# Side-chain replacements in a minibinder against a bacterial alpha/beta hydrolase

The target was a bacterial alpha/beta hydrolase.

Target sequence: MSTNARSIAPATGASSGTDAATAVPQIGNVTWKDVPTRTIDVGGVPFAYRALGPDSGVPVIFLHHLMAVLDDWDPRVIDGIAAQRRVIAFDNRGVGASGGVVPQTIEEMGRDAIAFIRALGLRSVDLLGFSLGGGVAQMVALQAPDLVRRIVLAGTGPRGGGGIDGITSIAVIAYLKAALTLSDPRNFLFFPRTPDGKRAAKDYFSWLKERTHNRDKPISLQARQAQLKAIRTAGLSEPDDLSVITQPVFVANGDRDLMVDSRHSADMARRLPNAKLTIYPNAGHGGIFQHYQAFVPAVLDFLTDSSDPT

Starting binder sequence: DDDDDKREELIKILRELVGFLEFLIEELEDDDDDDDDDDGGGVIKKVVKLLKAAIKIIKKIIKSAR

Predicted complex (target, then binder):
């Protein structure tokens, strides 16, 4: 498999201010670990992104969680969805390989996502937002409803959701445990401390390491702090009127998410007029990664449903 | 070697922990300023003092591990 050569999928060349490489079609079975990182100019700011999957249909835009860069998406999820749908993920402004100054609100991150999608020449997208990215997905749906077809909200909560403003103390505890055990803090945040959860964590980290070259730039301390402020501000904000988000929504979380209590998923599913809910058993904040074998087919089924309202 | 890699990983984790602790202090001080309720004021100040002391210790550990 040639993972460095070219792509034959020409749909990604629509807005290239960067070079002819964005017009090169994808060839063969390129996967997340090998797909090249590309750049697009968004209002004078370079945004880094990766795109994978078929050159037809409505693309799925992946929206990053707190502290994430492109390399933090689980290849099992990305490649699973990319088998049937165009997947596009991008580094937020000031994050990873994207330029500019990090925004301090999810509202501005929503505007950035809209600008990125429009710079690609896309007029209709599906969204998949995980954690912070789920907050951003809600902002995109509120700010540009005509751009958004279907929404997946994973491991996330609404603006004004109780406890969302308190994630910093949870992270402190996880990082203390990580220091004492010399392990990744996501062992304590993403996965339960059961035998199955520990196996899921081990597998998850193994898959994140599959990409061995052209890895993304790490998130800066300044970007992390700005994202924490955005999450805190969102948690302290007045609730949105979710009834105006009329698009179909798939809400998913683990049943023991320490960062975003799964009660928020049930709450959003009740408040959204067209939602379905899945709560994965024995799963934490990384429930969609632990249960990728159930999550990926459910997302594909949800995104290919032809029963759109007229 | 393995010891150097483990030292580097520990330093990375401890720096991230300091960052979260600093932000937690900022959050607690914002709550104390915005809330004129006396019930939490004394406790919050004691917690902030303890968090600042913890940060000092952690930074000392980072410096000695380099």
């Amino acid at each position: 498999m040639s993972t460095n050569a070219r792509s034959i999928a020409p749909a990604t060349g629509a807005s290239s201010g960067t070079d002819a490489a964005t017009a090169v079609p994808q060839i063969g079975n390129v996967t997340w670990k090998d797909v090249p990182t590309r750049t697009i100019d968004v209002g004078g700011v370079p945004f880094a992104y990766r795109a994978l999957g078929p050159d037809s249909g409505v693309p799925v835009i992946f929206l990053h969680h707190l502290m994430a860069v492109l390399d933090d998406w689980d290849p099992r999820v990305i490649d699973g969805i990319a088998a049937q749908r165009r997947v596009i993920a991008f580094d937020n402004r000031g994050v990873g390989a994207s330029g500019g100054v990090v925004p301090q609100t999810i509202e501005e991150m929503g505007r950035d996502a809209i600008a990125f999608i429009r710079a690609l020449g896309l007029r209709s997208v599906d969204l998949l937002g995980f954690s912070l990215g789920g907050g951003v997905a809600q902002m995109v749906a509120l700010q540009a409803p005509d751009l958004v077809r279907r929404i997946v909200l994973a491991g996330t909560g609404p603006r004004g959701g109780g406890g969302i403003d308190g994630i910093t103390s949870i992270a402190v505890i996880a990082y203390l445990k990580a220091a004492l055990t010399l392990s990744d803090p996501r062992n304590f945040l993403f996965f339960p401390r059961t035998p199955d959860g520990k196996r899921a964590a081990k597998d998850y980290f193994s898959w994140l390491k599959e990409r061995t070259h052209n890895r993304d730039k790490p998130i800066s301390l300044q970007a992390r702090q700005a994202q924490l402020k955005a999450i805190r501000t969102a948690g302290l904000s007045e609730p949105d009127d979710l009834s105006v988000i009329t698009q179909p929504v798939f809400v998913a979380n683990g049943d023991r998410d320490l960062m975003v209590d799964s009660r928020h998923s049930a709450d959003m599913a009740r408040r959204l007029p067209n939602a379905k809910l899945t709560i994965y058993p024995n799963a934490g904040h990384g429930g969609i990664f632990q249960h990728y074998q159930a999550f990926v087919p459910a997302v594909l089924d949800f995104l290919t449903d032809s029963s759109d309202p007229t | 070697d393995d010891d150097d890699d483990k030292r580097e990983e520990l330093i990375k984790i401890l720096r991230e922990l300091v960052g979260f602790l600093e932000f937690l202090i900022e959050e607690l001080e914002d709550d104390d300023d915005d809330d004129d309720d006396d019930d939490g004021g004394g406790v919050i100040k004691k917690v902030v003092k303890l968090l600042k002391a913890a940060i000092k210790i952690i930074k000392k550990i980072i410096k000695s591990a380099r």

All structures and binding effects described here were predicted by computation, and none was measured.

## Leucine in place of Phe20, valine in place of Ile25

In the starting binder, the initial reference, Phe20 lay against target Met67, Ala171, Tyr175, Arg224 and Leu228, while Ile25 made no stable contact. Predicted affinity showed little departure from the reference, which was retained.

Leu20 traded target Met67 and Arg224 for Thr168 and Val172, and binder Glu27 lost its hydrogen bond to Thr168. An aromatic ring therefore seemed dispensable at position 20.

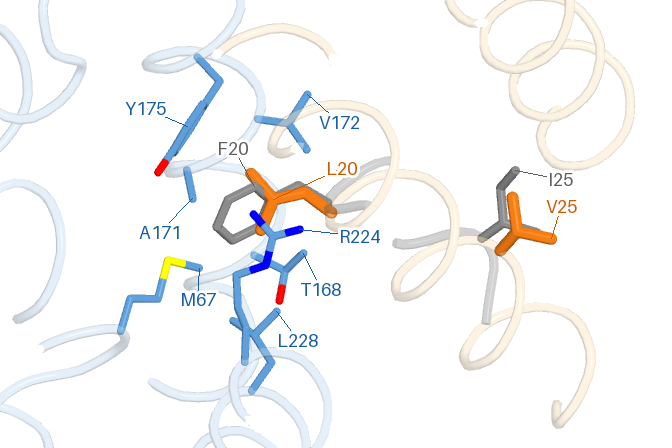
Leucine in place of Phe20 and valine in place of Ile25 (old side chains gray, new orange), with target residues including Met67, Val172 and Tyr175 in blue. The close-ups each come from a single predicted structure, whose polar contacts are dashed; a bond that most other predictions lack is treated as absent in the text.

## Tyrosine in place of Glu9, leucine in place of Ile13

Binder Glu9 only grazed target Leu182, and Ile13 rested on target Ala178 and Ala179. With these replacements, the binder was predicted to bind far more tightly, and it became the reference.

Tyr9 lay against target Leu182 and Ser183 and hydrogen-bonded to the Ser183 backbone. Leu13 kept both alanine contacts and added target Tyr175. Broader nonpolar coverage, with a hydrogen bond at its edge, probably explained the gain, although neither replacement was tested alone.

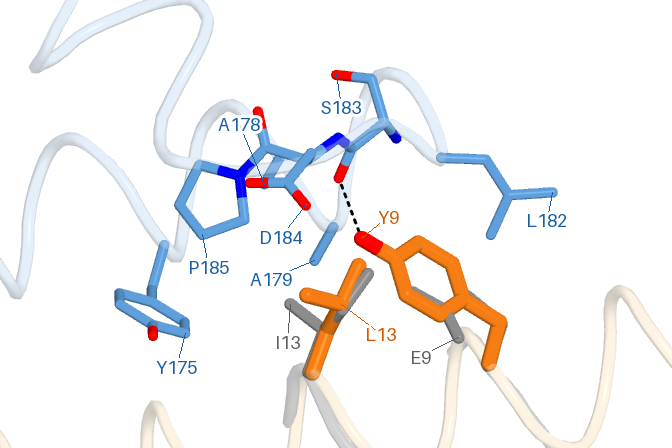
Tyrosine in place of Glu9 and leucine in place of Ile13, with target Tyr175, Ala178, Ala179, Leu182 and Ser183.

## Valine in place of Phe23, lysine in place of Leu28

Binder Phe23 touched target Thr168, Gln225, Leu228 and Lys229, whereas Leu28 had no lasting contact. This mutant was computed to bind more strongly than the reference and succeeded it.

Val23 kept all those partners except Lys229. Binder Glu22 gained a hydrogen bond to target Gln225, and binder Glu27 settled against target Thr168. A smaller side chain may have let its neighbours approach this largely polar patch, though a contribution from Lys28 could not be excluded.

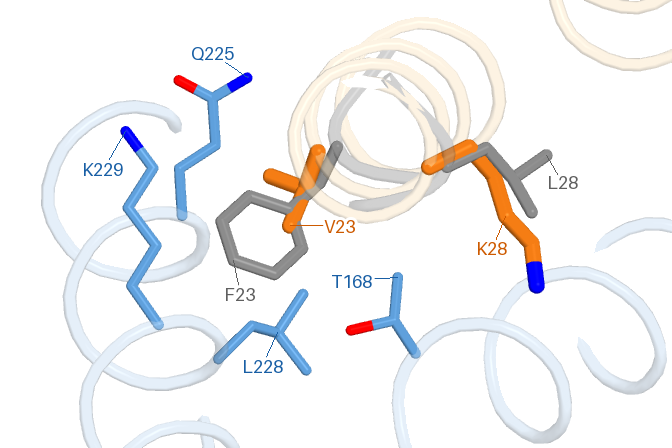
Valine in place of Phe23 and lysine in place of Leu28, with target Thr168, Gln225, Leu228 and Lys229.

## Glutamate in place of Gly19, alanine in place of Glu26

Binder Gly19 made a backbone hydrogen bond to target Gln225, and Glu26 formed a salt bridge with target Lys229. Modelled binding was essentially unaffected by the replacements, and the reference stood.

Glu19 touched target Leu221 and formed a salt bridge with target Arg224. However, the Lys229 bridge disappeared, as did the contacts of binder residues 19, 22 and 23 with Gln225. Gains and losses plausibly cancelled.

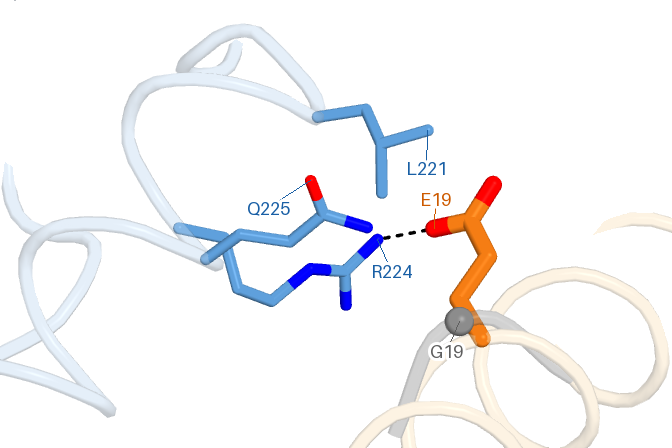
Glutamate in place of Gly19, with target Leu221, Arg224 and Gln225.

## Glutamine in place of both Glu22 and Glu26

Binder Glu22 hydrogen-bonded to target Gln225, and Glu26 paired with target Lys229. Predicted binding held steady, and neither replacement was kept.

Neither glutamine engaged the target consistently. Binder Glu16, Gly19 and Asp30 also lost contacts, while Tyr9 gained a hydrogen bond to the backbone of target Asp184. The lost polar links were perhaps worth little because water competes for such groups.

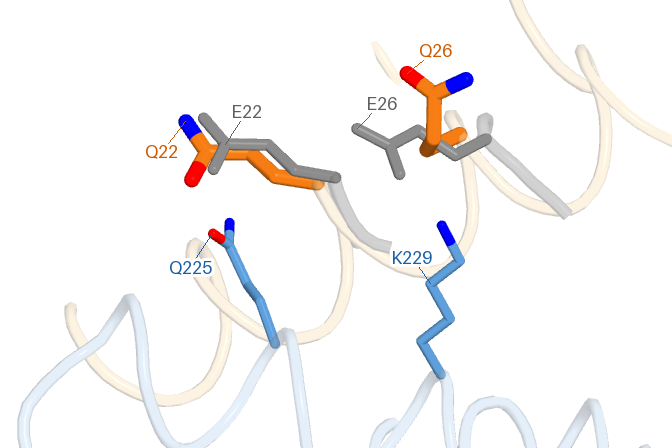
Glutamine in place of Glu22 and Glu26, with target Gln225 and Lys229.

## Isoleucine in place of Leu17, methionine in place of Phe20

Binder Leu17 sat against target Val172, Tyr175 and Leu176, and Phe20 against target Met67, Tyr175, Arg224 and Leu228. Computed affinity stayed close to that of the reference, which remained in place.

Ile17 lost Val172, while Met20 picked up target Ala171 and Val172 and released Met67 and Arg224. Binder Glu27 lost its packing against target Thr168. This surface apparently accepted different arrangements of similarly sized nonpolar groups.

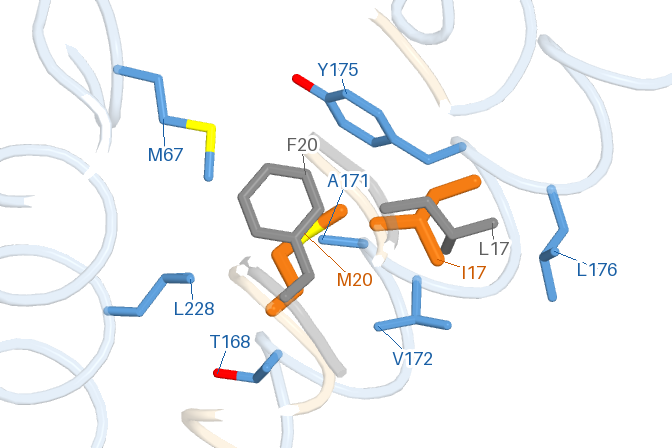
Isoleucine in place of Leu17 and methionine in place of Phe20, with target Ala171, Val172, Tyr175, Leu176 and Leu228.

## Tyrosine in place of Leu10, lysine in place of Glu26

Binder Leu10 contacted target Ala179 and Leu182, and Glu26 bridged to target Lys229. With both replaced, the binder was expected to bind about as tightly, so the reference was unchanged.

Tyr10 kept the same partners. Lys26 found none, as might be expected near another lysine, and binder Glu16, Gly19 and Glu22 lost contacts with target Arg224 or Gln225. Tolerance of the charge reversal suggested that the bridge contributed little.

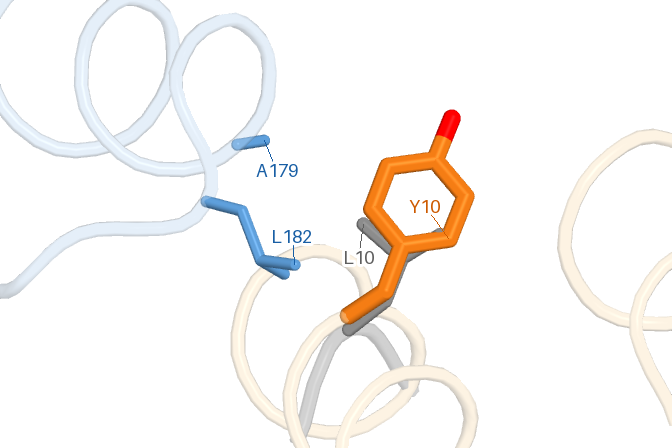
Tyrosine in place of Leu10, with target Ala179 and Leu182.

## Isoleucine in place of Glu16, leucine in place of Phe20

Binder Glu16 lay against target Tyr175 and Arg224, forming a hydrogen bond and a salt bridge, respectively. Phe20 touched both, along with target Met67 and Leu228. This mutant was predicted to bind more strongly and became the reference.

Ile16 retained both partners without the polar bonds, and Leu20 contacted target Met67, Ala171, Val172 and Tyr175. Isoleucine may have covered the tyrosine ring without the cost of partly burying a charge. Leu20 had earlier been part of a neutral mutant, which hinted at Ile16 as the cause, but the different background left this unresolved.

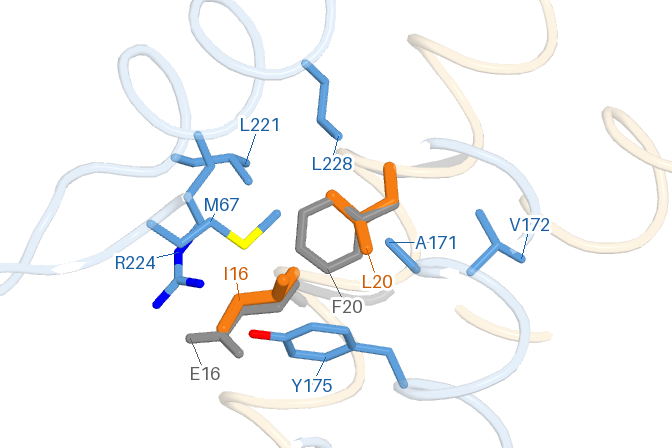
Isoleucine in place of Glu16 and leucine in place of Phe20, with target Met67, Ala171, Val172, Tyr175 and Arg224.

## Alanine in place of Val23, glycine in place of Leu24

In the reference, Val23 touched target Thr168, Gln225 and Lys229, and Leu24 touched target Thr168 and Ser169. Modelled binding was diminished by the replacements, which were discarded.

Ala23 and Gly24 only brushed the target. Binder Leu20, Glu22 and Glu26 also lost their links to target Met67, Gln225 and Lys229, respectively. The shortened residues probably left this stretch poorly filled, and glycine may have loosened the helix.

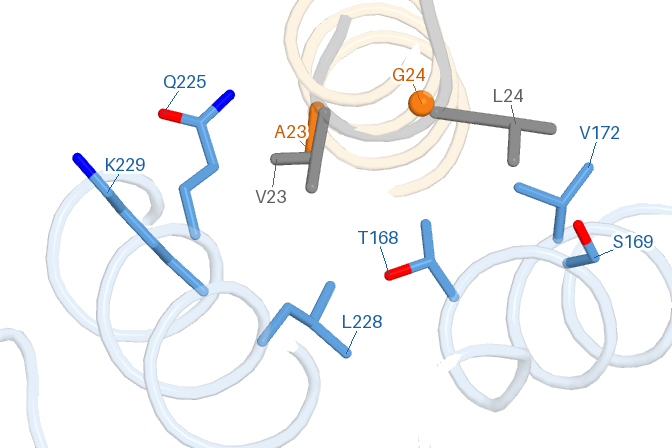
Alanine in place of Val23 and glycine in place of Leu24, with target Thr168, Ser169, Gln225 and Lys229.

## Tryptophan in place of both Leu13 and Leu20

Binder Leu13 fitted against target Tyr175, Ala178 and Ala179, and Leu20 against target Met67, Ala171, Val172 and Tyr175. Predicted binding deteriorated sharply, and the reference was retained.

The mutant could not be placed reliably on the target, so contacts offered no explanation. One or both indole rings may have been too bulky for the helix to seat.

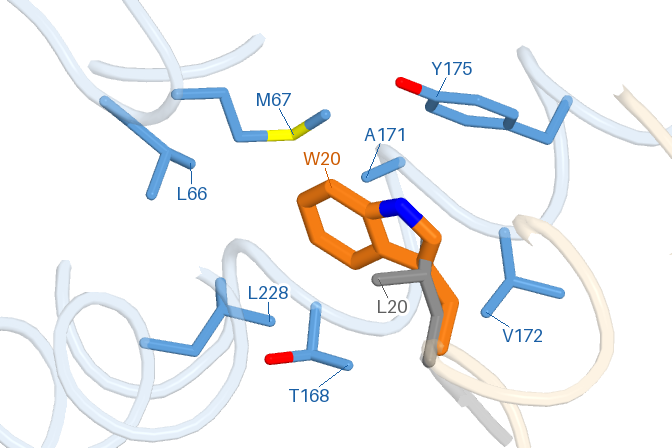
Tryptophan in place of Leu20, with target Met67, Ala171, Val172 and Tyr175.

## Valine in place of Ile25, glycine in place of Asp38

Neither Ile25, in the binder's first helix, nor Asp38, in a binder loop, had a persistent target partner. Predicted affinity was about level with the reference, and the mutant was set aside.

The new residues also lacked stable contacts, which likely explained the result.

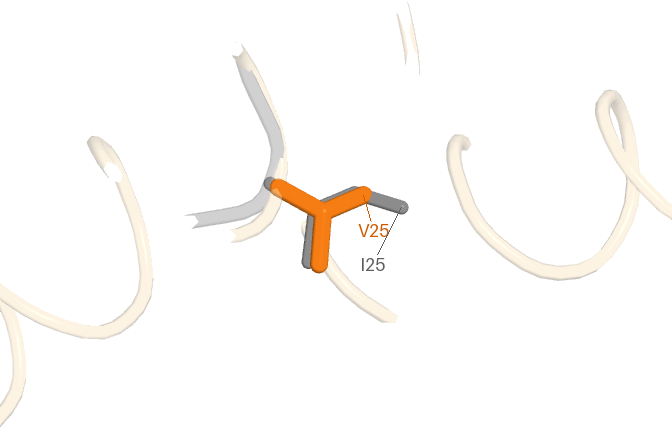
Valine in place of Ile25, with no target residue near enough to draw.

## Glycine in place of Asp1, serine in place of Asp37

Both aspartates lay in binder loops without regular target contact. With these replacements, the binder was computed to bind about as tightly, and the reference stood.

Gly1 and Ser37 were equally unengaged, suggesting that these charges mattered little to the interface.

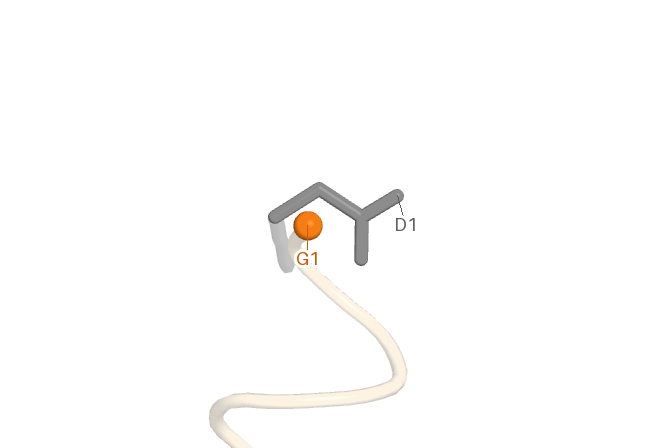
Glycine in place of Asp1, with no target residue within drawing range.

## Isoleucine in place of Leu21, glutamine in place of Glu26

Binder Leu21 touched target Val172, and Glu26 paired with target Lys229. This mutant was predicted to bind about as strongly as the reference and was not adopted.

Ile21 preserved the Val172 contact, so either isomer seemed adequate. Gln26 gave up the salt bridge, again at no evident cost.

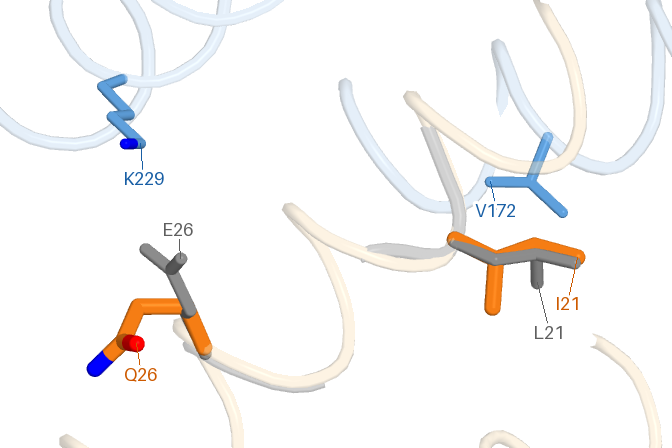
Isoleucine in place of Leu21 and glutamine in place of Glu26, with target Val172 and Lys229.

## Arginine in place of Leu10, asparagine in place of Val23

Binder Leu10 rested on target Ala179 and Leu182, and Val23 on target Thr168, Gln225 and Lys229. Computed binding held steady, leaving the reference unchanged.

Arg10 still touched Leu182 and hydrogen-bonded to the Ala179 backbone. Asn23 hydrogen-bonded to the side chain and backbone of Gln225 and touched target Leu228. Binder Leu14 reached Ala179, while Leu20 lost target Met67. The new hydrogen bonds may have merely offset lost nonpolar packing.

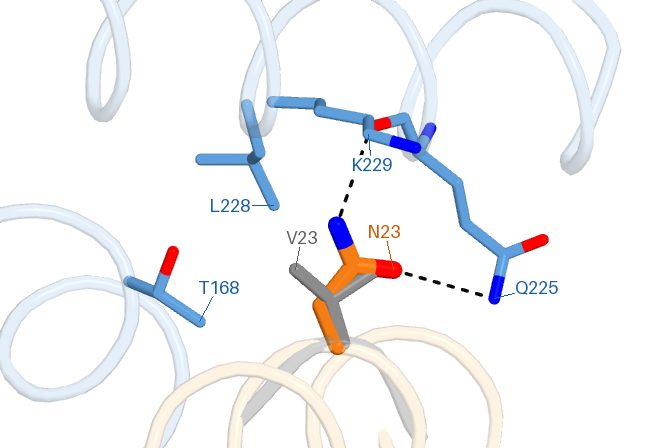
Asparagine in place of Val23, with target Thr168, Gln225, Leu228 and Lys229.

## The final design and what the predictions favored

The best design carried the replacements Tyr9, Leu13, Ile16, Leu20, Val23 and Lys28. Its interface was modelled with confidence, and it was predicted to bind far better than the starting binder.

Final binder sequence: DDDDDKREYLIKLLRILVGLLEVLIEEKEDDDDDDDDDDGGGVIKKVVKLLKAAIKIIKKIIKSAR

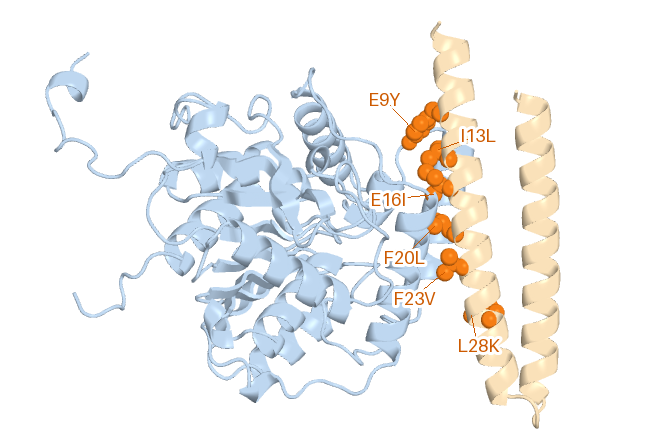
The final complex, with the target pale blue, the binder pale orange and side chains that differ from the start as orange spheres.

The predictions favored a largely nonpolar face on the binder's first helix. At its centre, medium-sized aliphatic side chains at positions 13, 16, 17 and 20 surrounded target Tyr175, although position 20 also accepted phenylalanine or methionine. At one end, a tyrosine at position 9 offered both packing and a hydrogen bond to the target loop at Leu182 and Ser183. At the other, a compact valine or asparagine at 23 met target Gln225, and leucine at 24 covered target Thr168 and Ser169. Because the replacements came in pairs, these individual preferences remained inferences.

Binder position 10 tolerated leucine, tyrosine or arginine, the polar links from positions 22 and 26 appeared dispensable, and mutants altered only away from the interface gained nothing. The predictions argued against tryptophans at 13 and 20 together, and against trimming 23 and 24 to alanine and glycine.